Nanobody variants against an IS110-like transposase domain

The target was a transposase IS110-like N-terminal domain-containing protein from Pseudomonadota, possibly a single domain of it: MSAETIIGIDVSRDWLDGFCLPGKQRFRLQNSPDGYARLLETLQSMPDGLKVGFEATGGQEWALWRVLISMGINAVQLPPAQIKAFAFSMGKRAKTDQIDAELIARFMVVRP

The starting binder was this nanobody (VHH): ELQLVESGGGLVQAGGSLTVSCAASGRTFSDFILGWSRQAPGKERELVAVIFRRGRTYYADTVKGRFTISRDNAKNTLYLQMNSLKPEDTAMYYCAAIDKSGPGSNYWGQGTQVTVSG

Modelled complex:
Amino acid sequence: MSAETIIGIDVSRDWLDGFCLPGKQRFRLQNSPDGYARLLETLQSMPDGLKVGFEATGGQEWALWRVLISMGINAVQLPPAQIKAFAFSMGKRAKTDQIDAELIARFMVVRP
Amino acid sequence: ELQLVESGGGLVQAGGSLTVSCAASGRTFSDFILGWSRQAPGKERELVAVIFRRGRTYYADTVKGRFTISRDNAKNTLYLQMNSLKPEDTAMYYCAAIDKSGPGSNYWGQGTQVTVSG
């Protein structure tokens, strides 16, 4: 079995900010058709077992999700409350409790 | 500098077929990820189809089985064959060339209108 690559993506109006595990690489792409095409090309070069996750916010992420699912990428939308609970369980008490790409990726590593 | 010009749009009845084209000049397509996006009035632009450098393709679920993306290297031209057209396919269709060599280097055409009646 190949090692699983996990990518957490923090989706905002204009940007897709990614964090990869286990390699800890970061990237930024546009939240637009152009950015989706670049992402898809990058993901196709990755080993089997790739998993992509992002926060389910009910808007800005839907276009990305449709593109990933249509290409057959193993993608999941994650509930913000569960990600925040994970951060608290690790003793993180960030001033704003912001969810970012690294937190998303690390949550995906430990979720059942 | 790559320049892209779309053509071939028009009015077509539901169930009909249409091919839109994208002619490139200034550079060849060889170093680009090529694709089509579309924008209907009042909606955000969405990715429709992509042809990657090694020939793999992506299609949005809404067009799979009906649309075919292709390229003609001799003419430096990208195509989108659209069959079994539906009113919801009505949109401005944009050709895109996405440069792999650096971030943010994308090229777009002016678009060609496809209108599906019925």
């Amino acid at each position: 079995m190949s090692a699983e690559t996990i990518i957490g993506i923090d989706v905002s109006r204009d940007w897709l900010d990614g964090f990869c595990l286990p390699g800890k690489q970061r990237f930024r792409l546009q939240n637009s058709p152009d950015g989706y095409a670049r992402l898809l090309e990058t993901l196709q070069s990755m080993p089997d077992g790739l998993k992509v996750g992002f926060e389910a916010t009910g808007g800005q992420e839907w276009a990305l999700w449709r593109v990933l699912i249509s290409m057959g990428i193993n993608a999941v939308q994650l509930p913000p409350a569960q990600i925040k609970a994970f951060a608290f369980s690790m003793g993180k008490r960030a001033k704003t409790d912001q969810i970012d790409a690294e937190l998303i990726a690390r949550f995906m590593v430990v979720r059942p | 500098e790559l320049q892209l010009v779309e053509s071939g749009g028009g009015l077509v009845q539901a169930g009909g077929s249409l091919t839109v084209s994208c002619a490139a000049s200034g550079r060849t397509f060889s170093d680009f990820i090529l694709g089509w996006s579309r924008q209907a009035p009042g909606k955000e632009r969405e990715l429709v189809a992509v042809i990657f450098r090694r020939g793999r393709t992506y299609y949005a679920d809404t067009v799979k089985g009906r649309f075919t993306i292709s390229r003609d290297n001799a003419k430096n031209t990208l195509y989108l064959q659209m069959n079994s057209l539906k009113p919801e396919d009505t949109a401005m269709y944009y050709c895109a060339a996405i440069d792999k060599s650096g971030p943010g280097s994308n090229y777009w055409g002016q678009g060609t209108q496809v209108t599906v009646s019925g």

The site was mostly helical. At one end, target Asp34 and Arg38 hydrogen-bonded with the binder's CDR3, while framework Trp108 also engaged target Asp34, and framework Arg45 and Leu47 lay against target Pro33. At the other end, CDR2 covered target Leu40, Glu41, Gln44, Val67, Ser70 and Met71. Numbering is sequential along each chain and follows no antibody scheme.

All structures and shifts in binding came from a computer model assessing predicted interfaces, and none was measured. Each variant was built from, and compared with, the best design so far, called the parent.

Changing binder phenylalanine 52 to threonine made predicted affinity much lower. In the parent, this CDR2 ring rested on target Leu40, Glu41, Gln44 and Met71, whereas the variant could not be placed with confidence. A short, branched threonine probably could not cover the same surface.

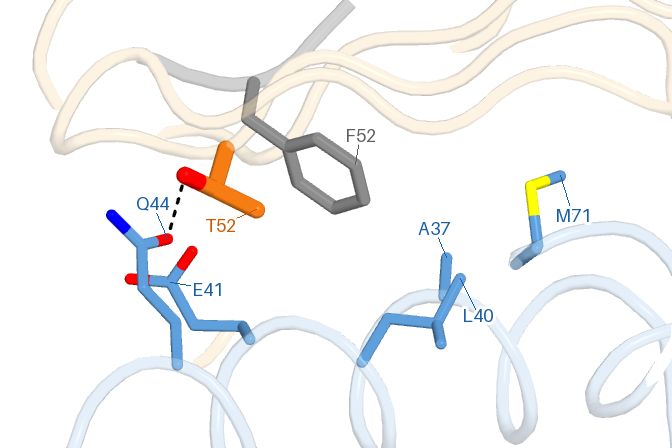
Binder phenylalanine 52 (gray) to threonine (orange), with target Leu40, Glu41, Gln44 and Met71 in blue. Dashes in these pictures mark polar contacts in a single prediction; the text counts only contacts that most of the models share.

Isoleucine 98 to lysine, in CDR3, was predicted to be severely damaging. Ile98 had sat against target Asp34 and Arg38, and with lysine the model found no reliable binding arrangement. Although lysine can pair with aspartate, here it may have cost nonpolar packing and put a positive charge too near the arginine.

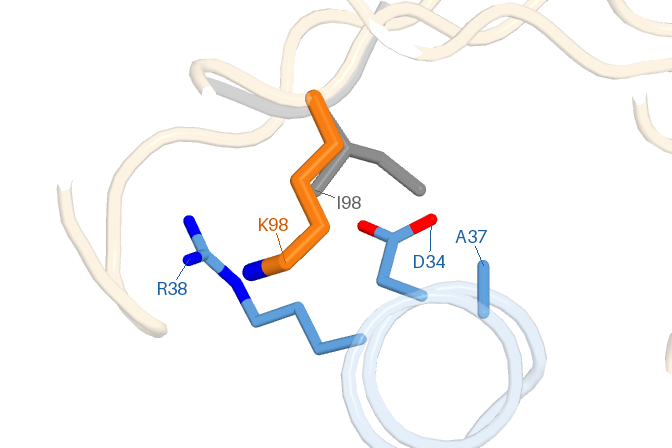
Binder isoleucine 98 to lysine, with target Asp34, Ala37 and Arg38.

With lysine 100 to serine and glycine 104 to threonine together, the modelled interface deteriorated sharply. Within CDR3, Lys100 had only grazed target Arg38 and Gly104 had no consistent contact, so direct contacts did not explain why the complex became uncertain. The loop's shape may have suffered, through either change or both.

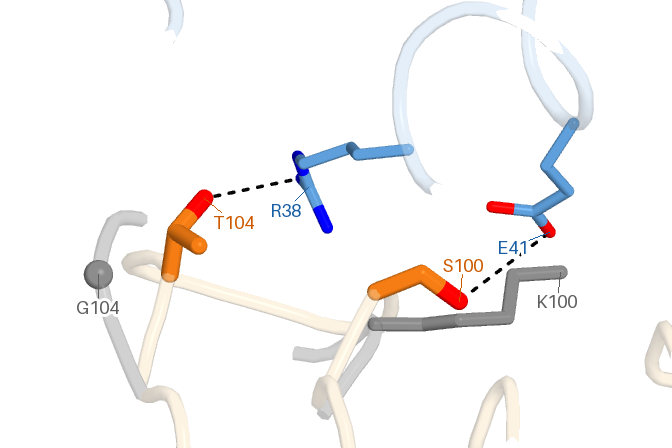
Binder lysine 100 to serine and glycine 104 to threonine, with target Arg38 and Glu41.

Asparagine 106 to isoleucine left the nanobody far less likely to bind, by the model. This CDR3 asparagine had hydrogen-bonded to target Asp34 and Arg38 and nestled against the aspartate. No dependable complex emerged for the variant, plausibly because a hydrocarbon side chain offered those charged residues no hydrogen bonds.

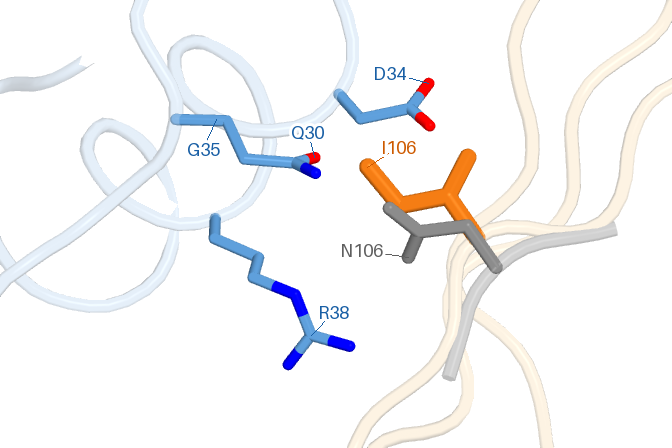
Binder asparagine 106 to isoleucine, with target Gln30, Asp34 and Arg38.

Predicted affinity decreased steeply on changing tyrosine 58 to histidine in CDR2. The tyrosine had lain across target Leu40, Val67, Ser70 and Met71, a largely hydrophobic patch. Histidine is smaller and more polar, which may be why the model could no longer settle on a placement.

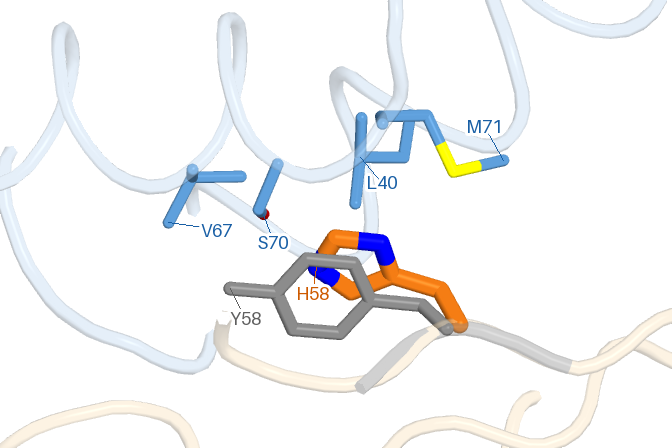
Binder tyrosine 58 to histidine, with target Leu40, Val67, Ser70 and Met71.

Arginine 54 to serine in CDR2, combined with aspartate 99 to serine in CDR3, was predicted to be advantageous, and this variant became the parent. Position 54 had no lasting target contact before or after, and position 99 kept its backbone hydrogen bond to target Arg38. The contacts therefore left the gain unexplained, and neither change could be credited alone.

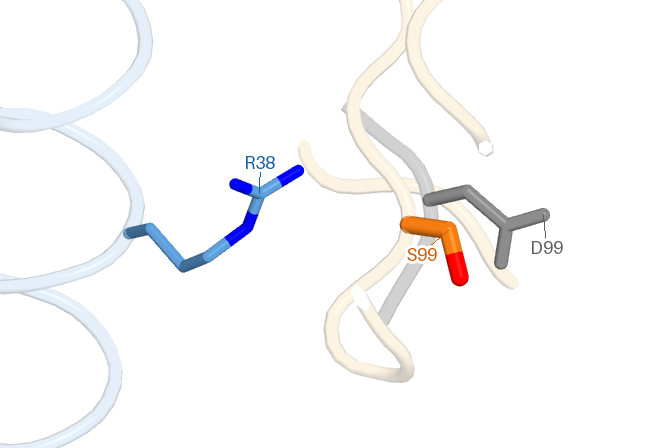
Binder aspartate 99 to serine, with target Arg38.

Proline 103 to isoleucine was predicted to be tolerated, without a gain, so the parent stayed. The CDR3 proline had just brushed target Arg38, and isoleucine made no regular contact. That marginal touch apparently contributed little.

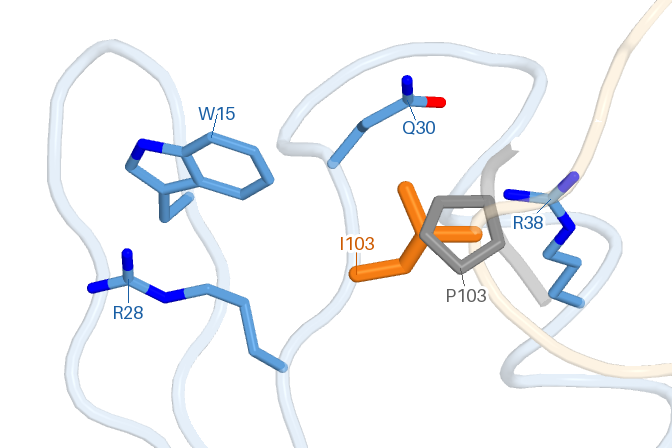
Binder proline 103 to isoleucine, with target Trp15, Arg28, Gln30 and Arg38.

Changing proline 103 to serine left predicted affinity about level and was not kept. Serine also gave up the faint contact with target Arg38. Since a hydrophobic and a small polar replacement fared alike, the loop seemed not to depend on proline's rigidity here.

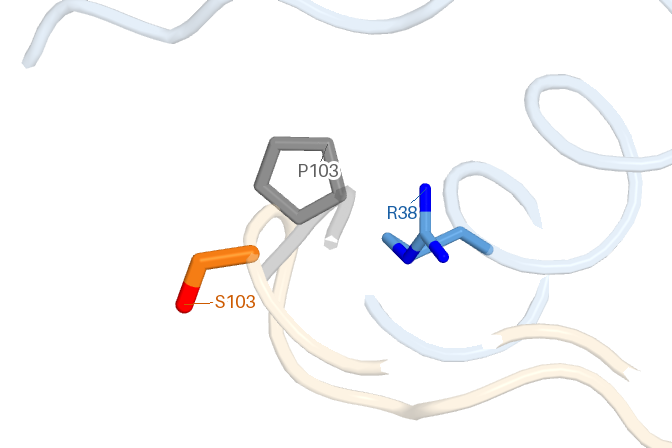
Binder proline 103 to serine, with target Arg38.

Phenylalanine 52 to threonine, now made in the parent carrying Ser54 and Ser99, was again predicted to be highly damaging. Here the ring had covered target Leu40, Glu41 and Gln44, and without it no convincing complex formed in the model. The two serines had evidently not relieved the need for that packing.

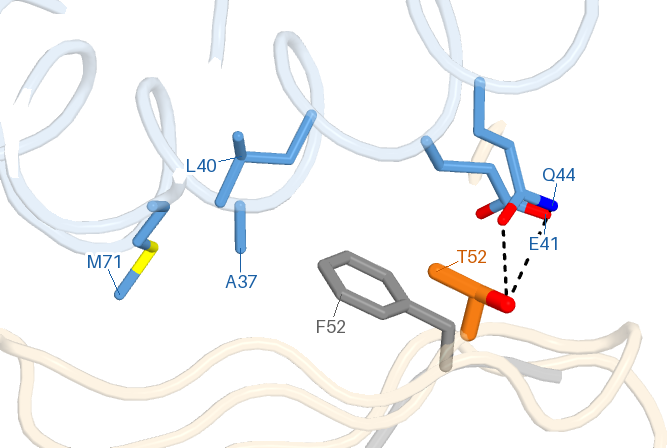
Binder phenylalanine 52 to threonine, with target Ala37, Leu40, Glu41, Gln44 and Met71.

Threonine 57 to isoleucine, in CDR2, was predicted to be neutral and was not carried forward. A glancing contact with target Met71 disappeared, while binder Arg53 gained packing and a backbone hydrogen bond with target Glu41. New contacts in a model did not necessarily add up to a better design.

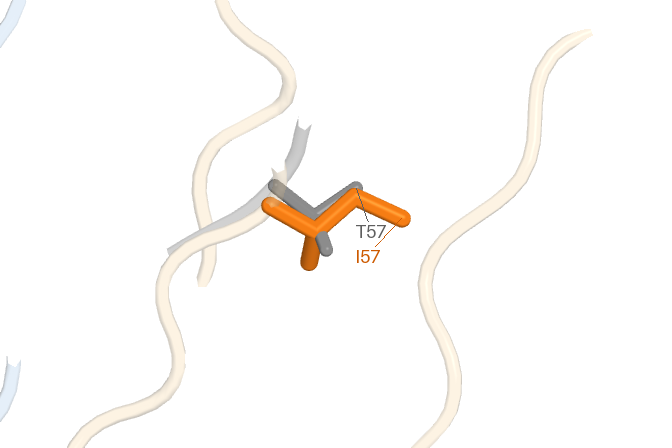
Binder threonine 57 to isoleucine, with no target residue near enough to draw.

When isoleucine 98 was changed to phenylalanine, the modelled interface deteriorated greatly. Isoleucine's packing against target Asp34 and Arg38 gave way to a complex too uncertain to interpret. A rigid ring with no polar group may have been a poor match for that charged pair.

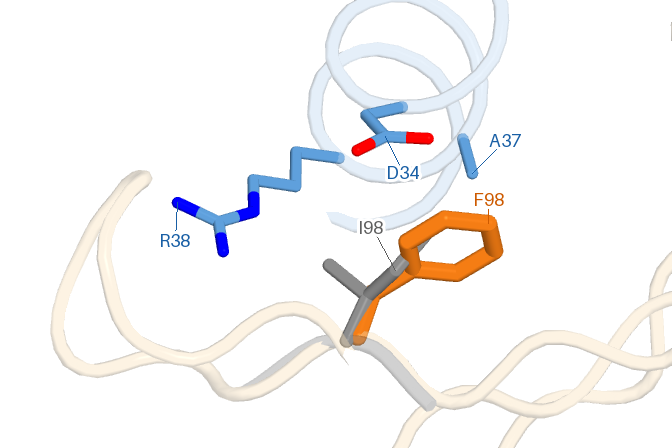
Binder isoleucine 98 to phenylalanine, with target Asp34, Ala37 and Arg38.

Glycine 102 to tyrosine made the nanobody about as likely to bind as the parent, by the model, and was not adopted. This CDR3 position lost its backbone hydrogen bond to target Arg38, and the new ring leaned on target Arg28 and Leu29 instead. The loss and gain may have roughly cancelled.

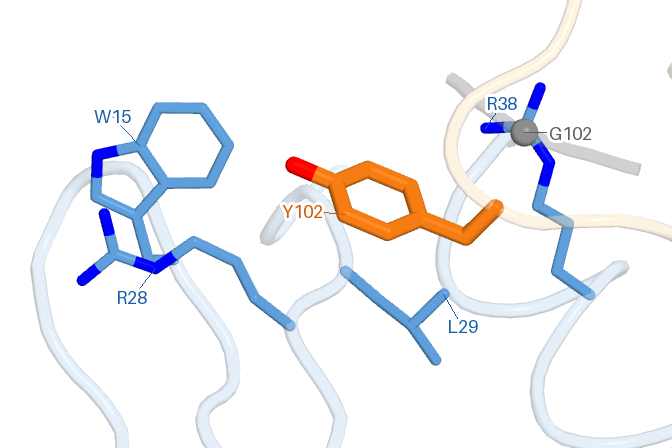
Binder glycine 102 to tyrosine, with target Trp15, Arg28, Leu29 and Arg38.

For lysine 100 to phenylalanine, predicted affinity was far lower. The lysine's slight touch on target Arg38 hardly accounted for the variant's lack of a credible placement. Both variants that removed Lys100 fared badly, suggesting a role for its charge or its influence on the loop, though only this one isolated the position.

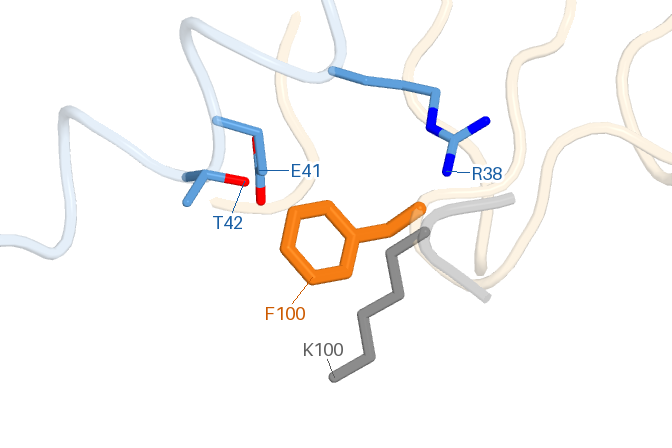
Binder lysine 100 to phenylalanine, with target Arg38, Glu41 and Thr42.

Asparagine 106 to glutamate caused a large decrease in predicted affinity. Asparagine had bridged target Asp34 and Arg38 with hydrogen bonds, and the variant had no well-defined binding mode. Glutamate could suit the arginine, but it is longer, lacks the amide's hydrogen-bond donor and would probably repel the aspartate. Taken with the isoleucine result, this pointed to a need for a compact, neutral, polar side chain.

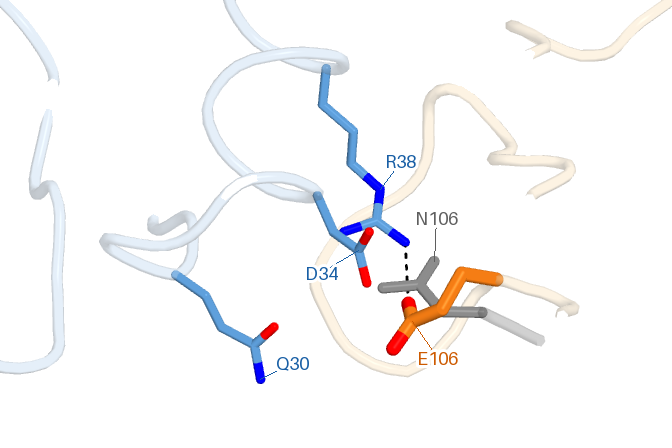
Binder asparagine 106 to glutamate, with target Gln30, Asp34 and Arg38.

Changing phenylalanine 52 to tyrosine made binding much less likely, by the model. Only a hydroxyl was added to the ring that met target Leu40, Glu41 and Gln44, yet the placement became unreliable. The hydroxyl may have been crowded or buried without a partner. Alongside threonine, it suggested that both size and nonpolar character mattered.

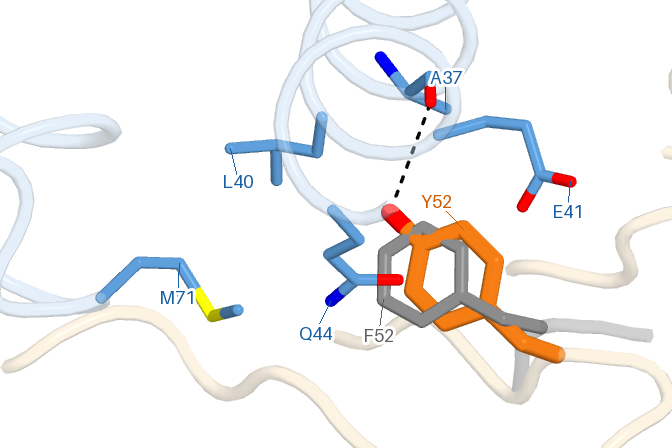
Binder phenylalanine 52 to tyrosine, with target Leu40, Glu41, Gln44 and Met71.

Tyrosine 59 to asparagine in CDR2, together with alanine 96 to tyrosine at the base of CDR3, was predicted to be very damaging. The original residues had only skimmed target Ser70 and Asp34, respectively, and the variant yielded no trustworthy complex. Added bulk at 96 or lost structural support at 59 could have been responsible, but the two could not be separated.

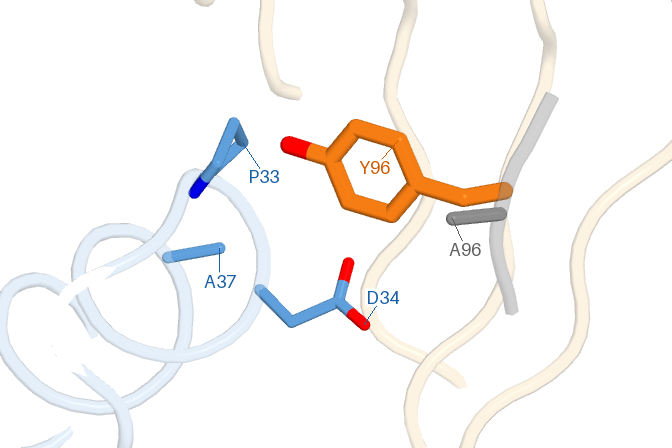
Binder alanine 96 to tyrosine, with target Pro33, Asp34 and Ala37.

With phenylalanine 29 to isoleucine in CDR1 and glycine 102 to aspartate in CDR3, predicted affinity decreased. Position 29 had no persistent target contact either way, while Asp102 lost the backbone hydrogen bond to target Arg38 and, unlike tyrosine, gained nothing in exchange. That may have caused the decline, although an effect of Ile29 on the nanobody's own structure remained possible.

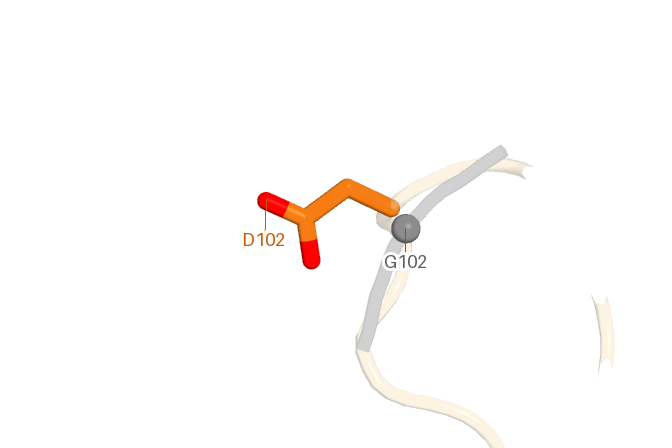
Binder glycine 102 to aspartate, with no target residue within drawing distance.

When isoleucine 98 was changed to tryptophan, the modelled interface improved greatly, and the change was kept. Trp98 preserved the packing against target Asp34 and Arg38, extended it to Ala37 and added a hydrogen bond to Asp34. Its indole combines a broad, uncharged surface with an NH donor. That combination may explain the contrast with phenylalanine, which lacked the donor, and lysine, which had a donor but was charged and flexible.

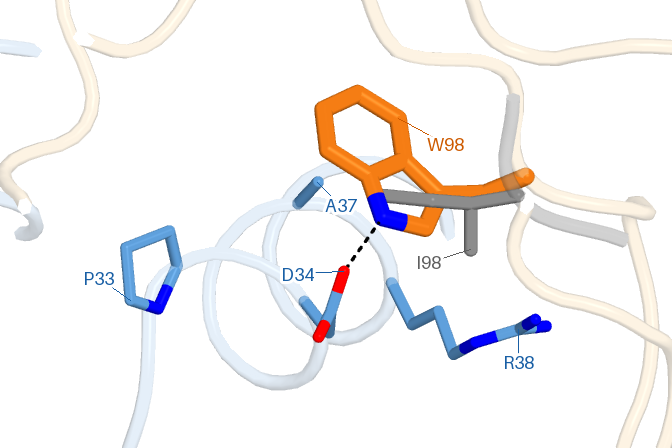
Binder isoleucine 98 to tryptophan, with target Pro33, Asp34, Ala37 and Arg38.

That variant was the best design overall: ELQLVESGGGLVQAGGSLTVSCAASGRTFSDFILGWSRQAPGKERELVAVIFRSGRTYYADTVKGRFTISRDNAKNTLYLQMNSLKPEDTAMYYCAAWSKSGPGSNYWGQGTQVTVSG

It carried arginine 54 to serine, aspartate 99 to serine and isoleucine 98 to tryptophan. Its predicted affinity was much higher than the starting nanobody's, with moderate confidence in the modelled interface.

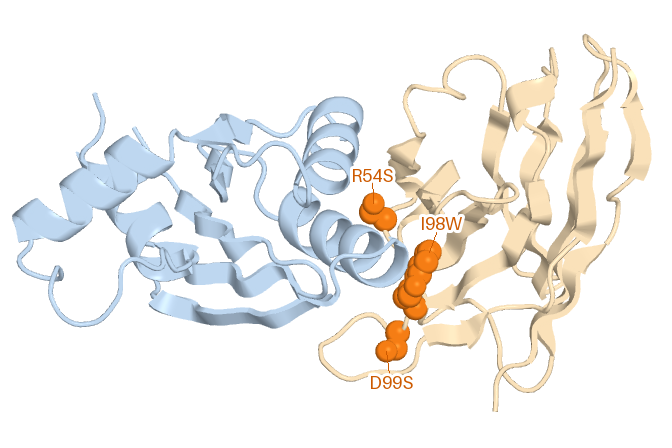
The whole final complex, with the target pale blue, the binder pale orange and the side chains that differ from the start as orange spheres.

For this target, the predictions favored a binder that met target Asp34 and Arg38 with uncharged hydrogen-bonding groups. That meant tryptophan at binder position 98 and asparagine at 106, supported in the best design by Trp108 on the aspartate and by the backbones of Ser99 and Ser105 on the arginine. On the more hydrophobic patch around target Leu40 and Met71, they favored the aromatic rings of binder Phe52 and Tyr58. The framework also took part, with binder Arg45 and Leu47 against target Pro33, binder Asp61 in a salt bridge with target Arg66, and binder Lys64 bonded to the backbone of target Ser70, although no variant tested these positions.

The predictions argued against threonine or even tyrosine at binder position 52, histidine at 58, lysine or phenylalanine at 98, and a hydrophobic or acidic replacement at 106. They also favored keeping Lys100 despite its minimal contact. Binder positions 57 and 103, and tyrosine at 102, offered room for variation, though with no predicted gain.